# A nanobody against heat shock protein HspQ

The target is HspQ from Pseudomonadota: MLAPAPTASFRLGQIVRHKEHGYRGVVYDVDPAYQGSDAWLERNVGEAAPTRAAPWYYVIVDEEDAETYVPEQHLEADDSGEPVWHPELDELFHELRDGVYVPRQLAN

The starting nanobody, numbered sequentially along its chain: QVQLVESGGGLVQAGGSLRLSCAASRRPLTFANYAWFRQAPGKEREFVAKISRRDGSTTYGDSVKGRFTISRDKGKNTVYLQMDSLKPEDTAVYYCAAGLEGIVGIEEDDYLYWGQGTQVTVSS

Predicted complex (target, then binder):
């Protein structure tokens, strides 16, 4: 049984929440699988989450000048309707529309 | 899908200079904090320099302070290491590294992405 290539659950501009740490953020890019170093993965995520083959998301963090790199399994949709605040938000997106941030570059 | 590519290494006489470059090939790395590390034969990898995304501040290892300068060209998504007054003990493979967290330190585990390294050899 061969499944199709993994499909990302979250899209560009979507507001998400970290299941364990509770912070909110906006997705600004995605990798179809983990792209970082083994050492970073071991130190920062550990072995408990066998997450290499799942999508990993680049997230600008609400109310912080910070960005994170997070596996799909650690995120959930945030449907609160509340906007996000981040210094780079306006450079990446131009408005919040129906709960999703609209990218400034809508086409490739 | 390689994200960091170092260049500029080579053979140089003691007292000379080299400029290393690190090109980041993906947009998310535009927001990264960058560092250079080096590893001499038979030694552990050591911190050389870092430049902060947040305010552009720089930090240097004691053995290179005053001789090396890290800088960044945001428009080209490129980080540089200017190495002046080179000594034979600077001979090493130099690695570019990138971390996305708001603050990164001098530990290897702070850095998410690594280049493959470029060899610098300083002859006496």
């Amino acid at each position: 049984m061969l499944a199709p290539a993994p499909t990302a659950s979250f899209r560009l501009g979507q507001i998400v929440r970290h299941k364990e740490h509770g912070y909110r953020g906006v997705v600004y890019d995605v990798d179809p699988a983990y792209q970082g170093s083994d050492a970073w993965l071991e130190r920062n995520v550990g072995e408990a989450a066998p997450t290499r083959a799942a999508p990993w998301y680049y997230v600008i963090v609400d109310e912080e000048d910070a960005e994170t790199y997070v596996p799909e399994q650690h995120l959930e949709a945030d449907d609160s309707g509340e906007p996000v605040w981040h210094p780079e938000l306006d450079e990446l997106f131009h408005e919040l529309r129906d709960g999703v941030y609209v990218p400034r570059q809508l086409a490739n | 899908q390689v994200q960091l590519v170092e260049s500029g290494g080579g053979l140089v006489q003691a007292g000379g200079s080299l400029r290393l470059s690190c090109a980041a090939s993906r947009r998310p790395l535009t927001f990264a904090n960058y560092a250079w590390f080096r590893q001499a034969p038979g030694k552990e990898r050591e911190f050389v320099a870092k430049i902060s995304r947040r305010d552009g501040s720089t930090t240097y290892g004691d053995s290179v302070k005053g001789r090396f300068t890290i800088s960044r060209d945001k428009g080209k998504n490129t980080v540089y290491l200017q190495m002046d007054s080179l000594k034979p003990e600077d001979t090493a493979v130099y690695y570019c590294a990138a971390g996305l967290e708001g603050i990164v330190g001098i530990e290897e585990d702070d850095y998410l992405y690594w280049g493959q390294g470029t060899q610098v050899t300083v002859s006496s």

All structures and binding outcomes here are computer predictions, not measurements.

## CDR3 and the target's aromatic residues

In the binder's CDR3, L112 packs against target Y34, G36, W40 and Y69 and forms a backbone hydrogen bond with S37. Does L112->A favour binding or disfavour it?

Result: The prediction strongly disfavours it, and no reliable pose emerges. Alanine is probably too small to fill the space among these aromatic rings. The starting nanobody remains the working design.

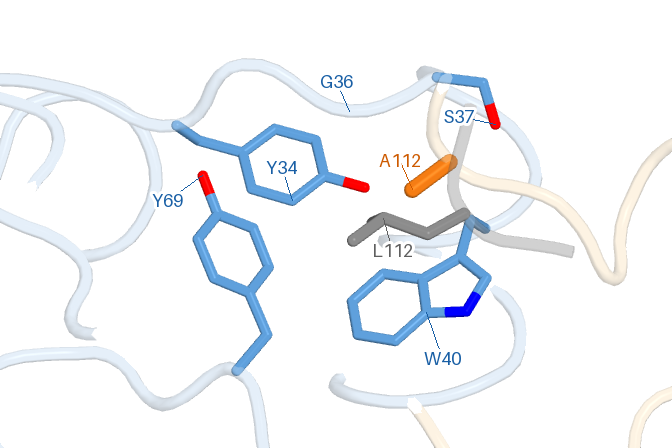
L112->A beside target Y34, W40 and Y69, with the old side chain gray, the new one orange and target residues blue. These views use one predicted model apiece and draw its polar contacts as dashes; only those that persist from model to model count as bonds in the text.

Binder L100 rests on target Y58, while Y113, also in CDR3, hydrogen-bonds to Y58 and lies against Q35 and G36. What's the likely effect of L100->I + Y113->L?

Result: Likely a gain in binding, and this candidate becomes the working design. I100 keeps the Y58 contact, while L113 only grazes its neighbours. In CDR1, R27 gains a salt bridge to target D29 and F31 reaches I60, though R26 loses D31 and P28 loses D29. The binder may settle differently, but neither mutation can be credited alone.

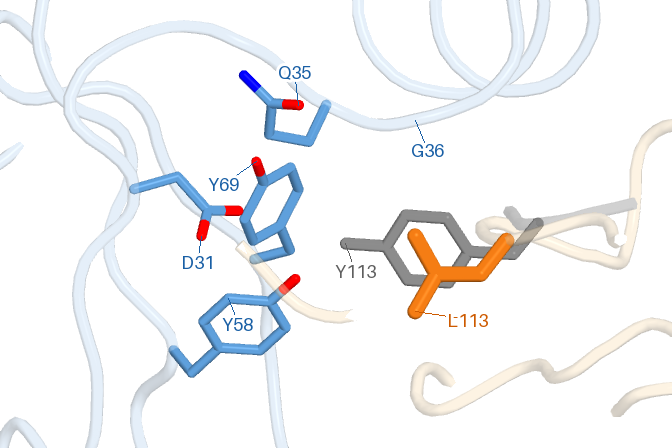
Y113->L beside target Q35, G36 and Y58.

The binder's new I100 sits against target Y58. Is there any binding benefit from I100->A?

Result: None. It's a large predicted liability, with no dependable pose. A lone methyl group probably covers too little of the tyrosine ring.

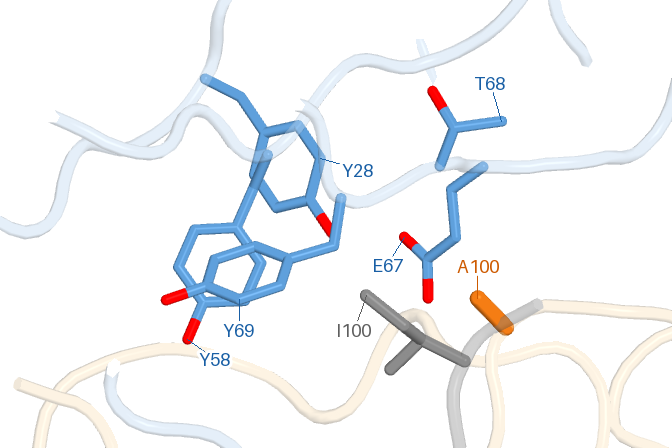
I100->A near target Y58, E67 and Y69.

## CDR1 and CDR3 across the target's strands and helices

In CDR1, binder F31 nestles among target Y28, I60, E67, E88 and L92. Does F31->W help binding or hinder it?

Result: It is predicted to hinder it greatly, and the binder's placement becomes uncertain. Tryptophan is still aromatic, but its double ring may be too large for this site.

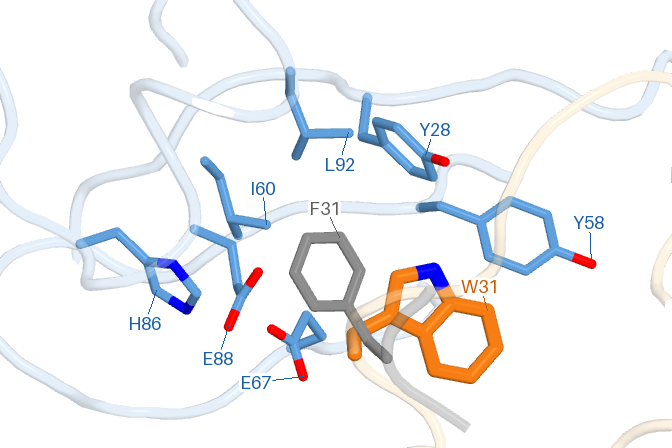
F31->W among target Y28, I60, E67, E88 and L92.

Binder R26 in CDR1 forms a salt bridge with target D29. E101 in CDR3 touches target W40 and T68 and hydrogen-bonds to the backbone of Y69. What's the likely effect of R26->K + E101->Y?

Result: Likely a loss in binding. K26 holds no consistent contact despite keeping the charge, and Y101 retains only T68. Either the lost salt bridge or the lost W40 and Y69 contacts could be responsible.

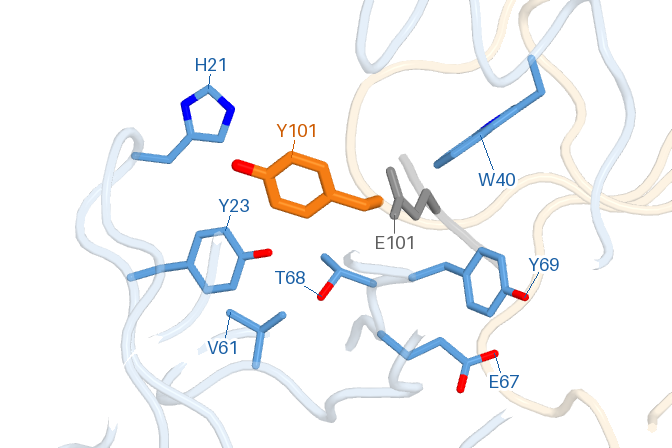
E101->Y near target W40, T68 and Y69.

Binder L112 still lies among target Y34, G36, W40 and Y69. Does binding benefit from L112->W?

Result: No. The predicted penalty is large, and no convincing pose is found. Since both alanine and tryptophan fare badly, this pocket seems to suit a side chain of about leucine's size.

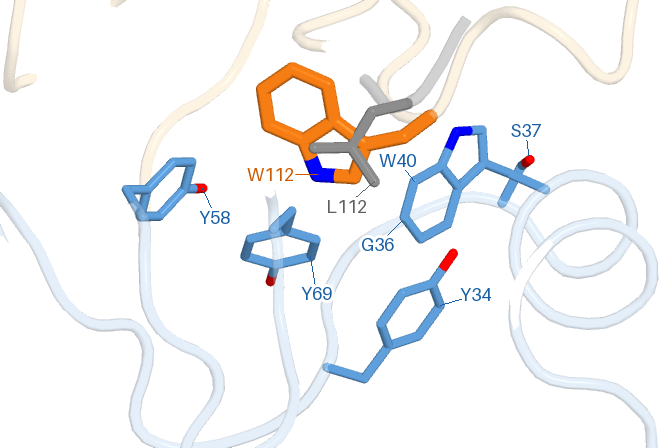
L112->W among target Y34, W40, Y58 and Y69.

In CDR3, binder D110 forms a salt bridge with R43 on a target helix. Does D110->I favour binding or disfavour it?

Result: The prediction heavily disfavours it, leaving the pose unresolved. Isoleucine cannot pair with arginine's positive charge, which plausibly explains the loss.

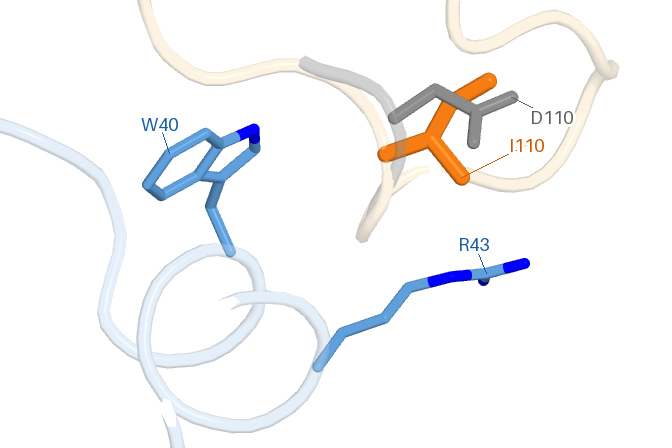
D110->I near target W40 and R43.

Binder Y111, also in CDR3, makes a backbone hydrogen bond to target S37. What's the likely effect of Y111->L?

Result: Likely a large loss in binding. That bond survives, but binder R26 loses its salt bridge to target D29, and binder E101 its hydrogen bond to target Y69. The local contacts don't explain this, though the ring may help hold CDR3 in shape.

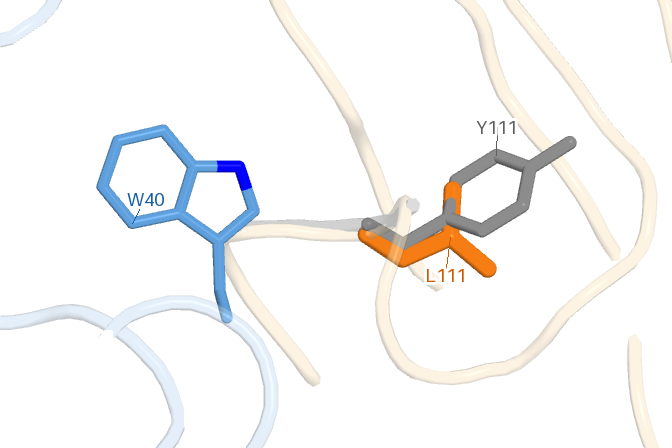
Y111->L near target W40.

Binder I100 presses on Y58 in a target strand. Is there any binding benefit from I100->Y?

Result: None. A steep drop is predicted, without a trustworthy pose. A long, flat ring may fit here less well than a compact aliphatic side chain.

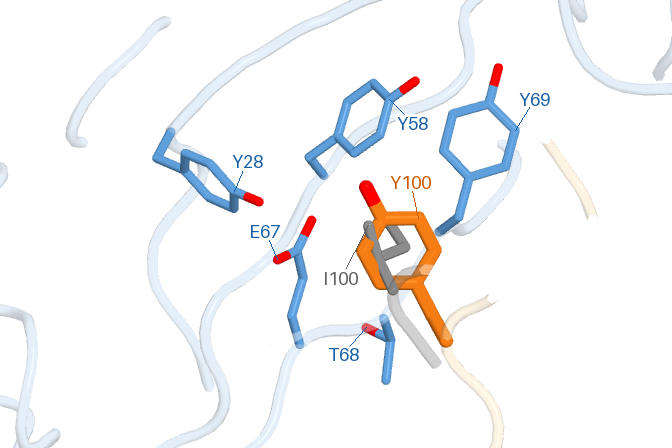
I100->Y near target Y58, E67 and Y69.

## CDR2 and the target's D65 loop

Binder R53 forms a salt bridge with target D65 and hydrogen-bonds to its backbone. Does R53->Y help binding or hinder it?

Result: It is predicted to hinder it severely, and the binder finds no clear position. The likely cause is the removal of a positive charge facing an acidic patch.

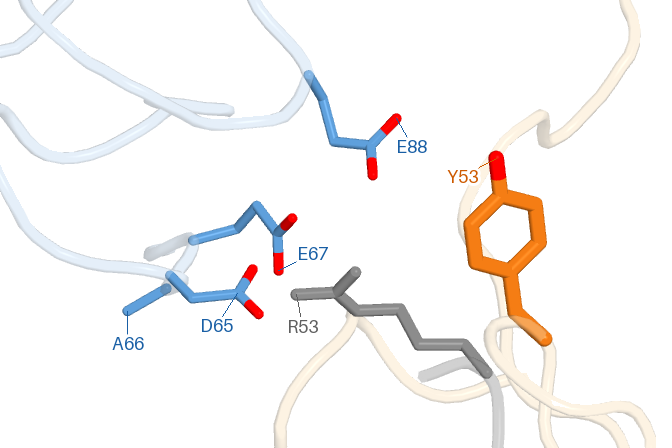
R53->Y near target D65, E67 and E88.

## CDR3 between the target's W40 helix and Y58 strand

Binder L112 keeps its contacts with target Y34, G36, S37, W40 and Y69. What's the likely effect of L112->A now that the working design carries I100 and L113?

Result: Again, likely a large loss, with no reliable pose. Those mutations apparently do not relieve the need to fill this pocket.

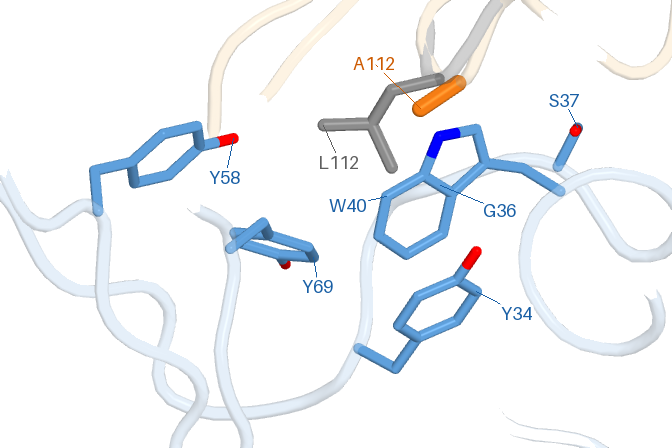
L112->A laid onto the earlier design's pose, beside target Y34, W40 and Y69.

Binder D109 lies against A39 and R43 on the target helix and forms a salt bridge with R43. Does binding benefit from D109->S?

Result: Yes, a predicted benefit, and the mutation joins the working design. S109 touches both residues without the salt bridge, while binder R54 loses a hydrogen bond to the backbone of target D65. These contacts don't account for the gain. With binder D110 already pairing with R43, a small, neutral polar group may suit this spot better than another acid.

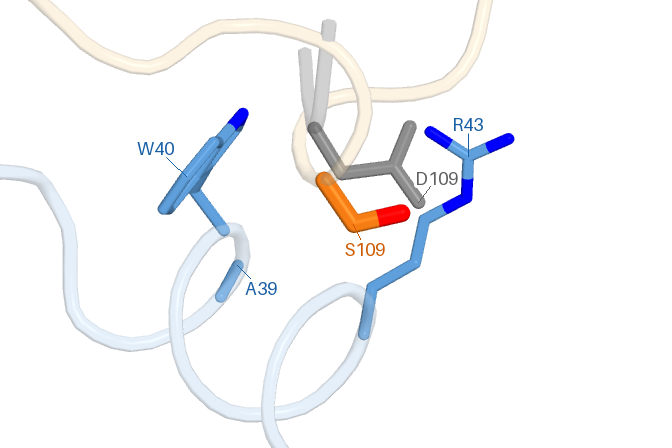
D109->S beside target A39, W40 and R43.

The binder's new S109 touches target A39 and R43. Does S109->V favour binding or disfavour it?

Result: The prediction disfavours it. V109 keeps R43 but loses A39. Valine is branched and has no hydroxyl, so it may sit less comfortably against this charged stretch of helix.

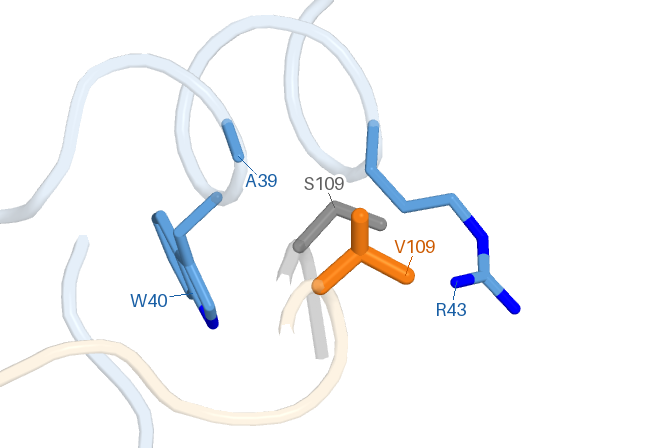
S109->V beside target A39, W40 and R43.

Binder Y111 and L112 both hydrogen-bond to target S37 through their backbones, and L112 fills the pocket by Y34, W40 and Y69. What's the likely effect of Y111->G + L112->R?

Result: Likely a large loss, with the pose left in doubt. Glycine may loosen the loop, and arginine brings charge to a hydrophobic site. Their effects cannot be separated.

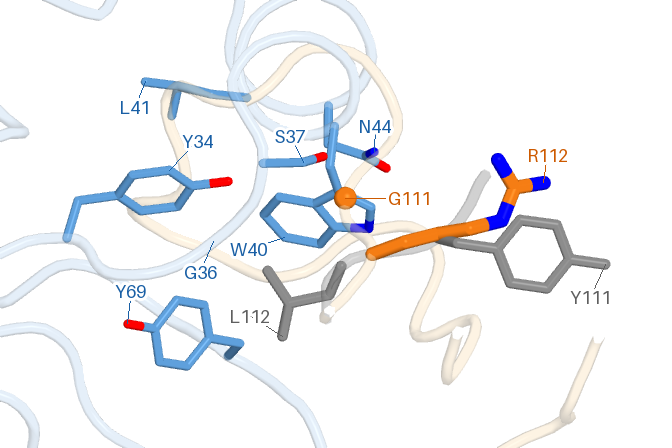
Y111->G + L112->R laid onto the earlier design's pose, near target Y34, S37, W40 and Y69.

In the working design, binder I100 now contacts target Y58, E67, T68 and Y69. Is there any binding benefit from I100->R?

Result: None. It's a major predicted liability, and no credible pose forms. Despite the nearby acid, this site seems to prefer compact hydrophobic packing to a long, charged side chain.

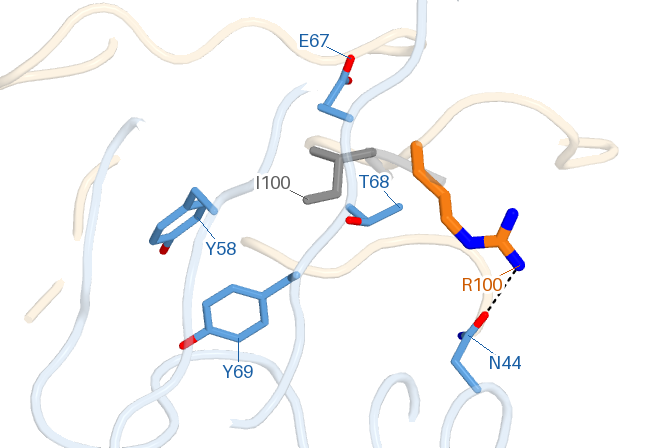
I100->R near target Y58, E67, T68 and Y69.

Binder I100 has those same four target neighbours. With S109 in place, does I100->Y help binding or hinder it?

Result: It is predicted to hinder it, though this time the drop is not as steep. Y100 touches target Y58 and E67 but gives up T68 and Y69, again suggesting a poorer fit than isoleucine.

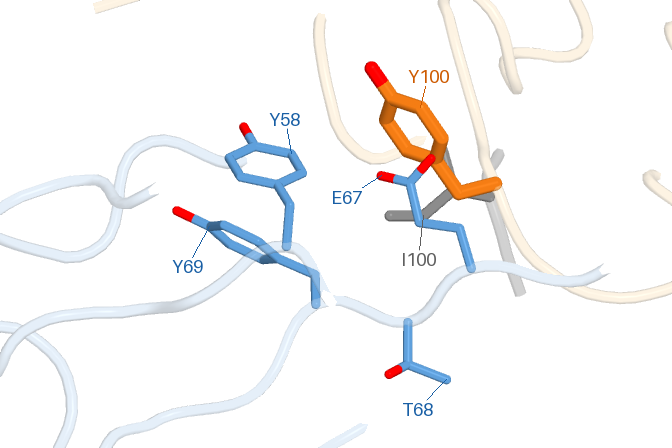
I100->Y beside target Y58, E67, T68 and Y69.

## CDR1, CDR2 and the target's acidic residues

Binder R27 lies against target Y28 and D29 and forms a salt bridge with D29, while binder R53 pairs with target D65. What's the likely effect of R27->S + R53->E?

Result: Likely a large loss in binding, and the pose shifts. S27 makes no lasting contact, and E53 ends up near the like charge of target E88. Lost attraction and new repulsion could both contribute.

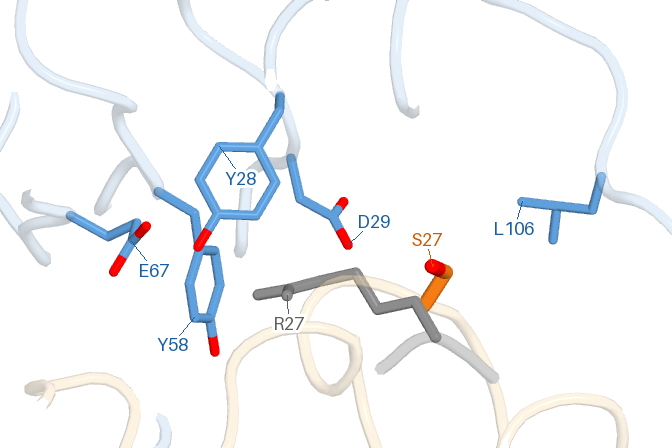
R27->S near target Y28 and D29.

In CDR1, binder T30 rests against target E88. Does binding benefit from T30->R?

Result: Yes, a predicted benefit, and the mutation is kept. R30 forms a salt bridge with E91 on a target helix, and binder R54 regains its hydrogen bond to the backbone of target D65. Arginine's length and charge probably let it engage an acid that threonine could not.

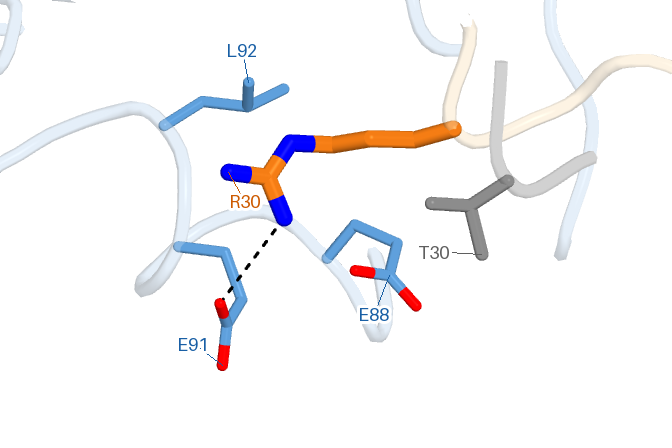
T30->R near target E88, E91 and L92.

## The whole interface

The best design carries T30->R + L100->I + D109->S + Y113->L. It is predicted to bind far better than the starting nanobody, with moderate confidence in the modelled interface.

Its sequence is: QVQLVESGGGLVQAGGSLRLSCAASRRPLRFANYAWFRQAPGKEREFVAKISRRDGSTTYGDSVKGRFTISRDKGKNTVYLQMDSLKPEDTAVYYCAAGIEGIVGIEESDYLLWGQGTQVTVSS

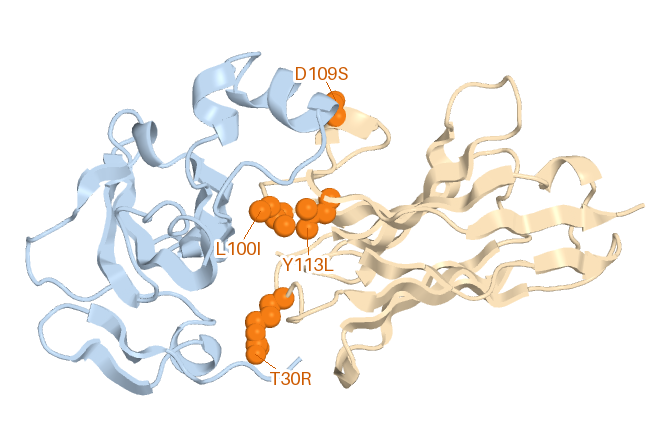
The final complex, with the target pale blue, the binder pale orange and side chains that differ from the start as orange spheres.

The predictions favour closely fitted hydrophobic side chains at three binder positions: leucine at 112 among target Y34, W40 and Y69, isoleucine at 100 against target Y58, and phenylalanine at 31 by target Y28 and I60. Avoid larger rings at all three, and alanine or arginine at 100. Alanine at 112 also fares badly.

Around these, the predictions favour arginines facing the target's acids: binder R30 at E91 and binder R53 at D65 and E88. Binder R26 and R27 at target D29, and binder E101 at target W40 and Y69, also look worth keeping, though each was changed only in a paired mutation.

Facing target R43, they favour an acid at binder 110 and a small, neutral polar residue at 109, where serine hydrogen-bonds to R43 in the final model. Avoid hydrophobic replacements at either position, and keep the tyrosine at binder 111, even though it bonds to the target through its backbone.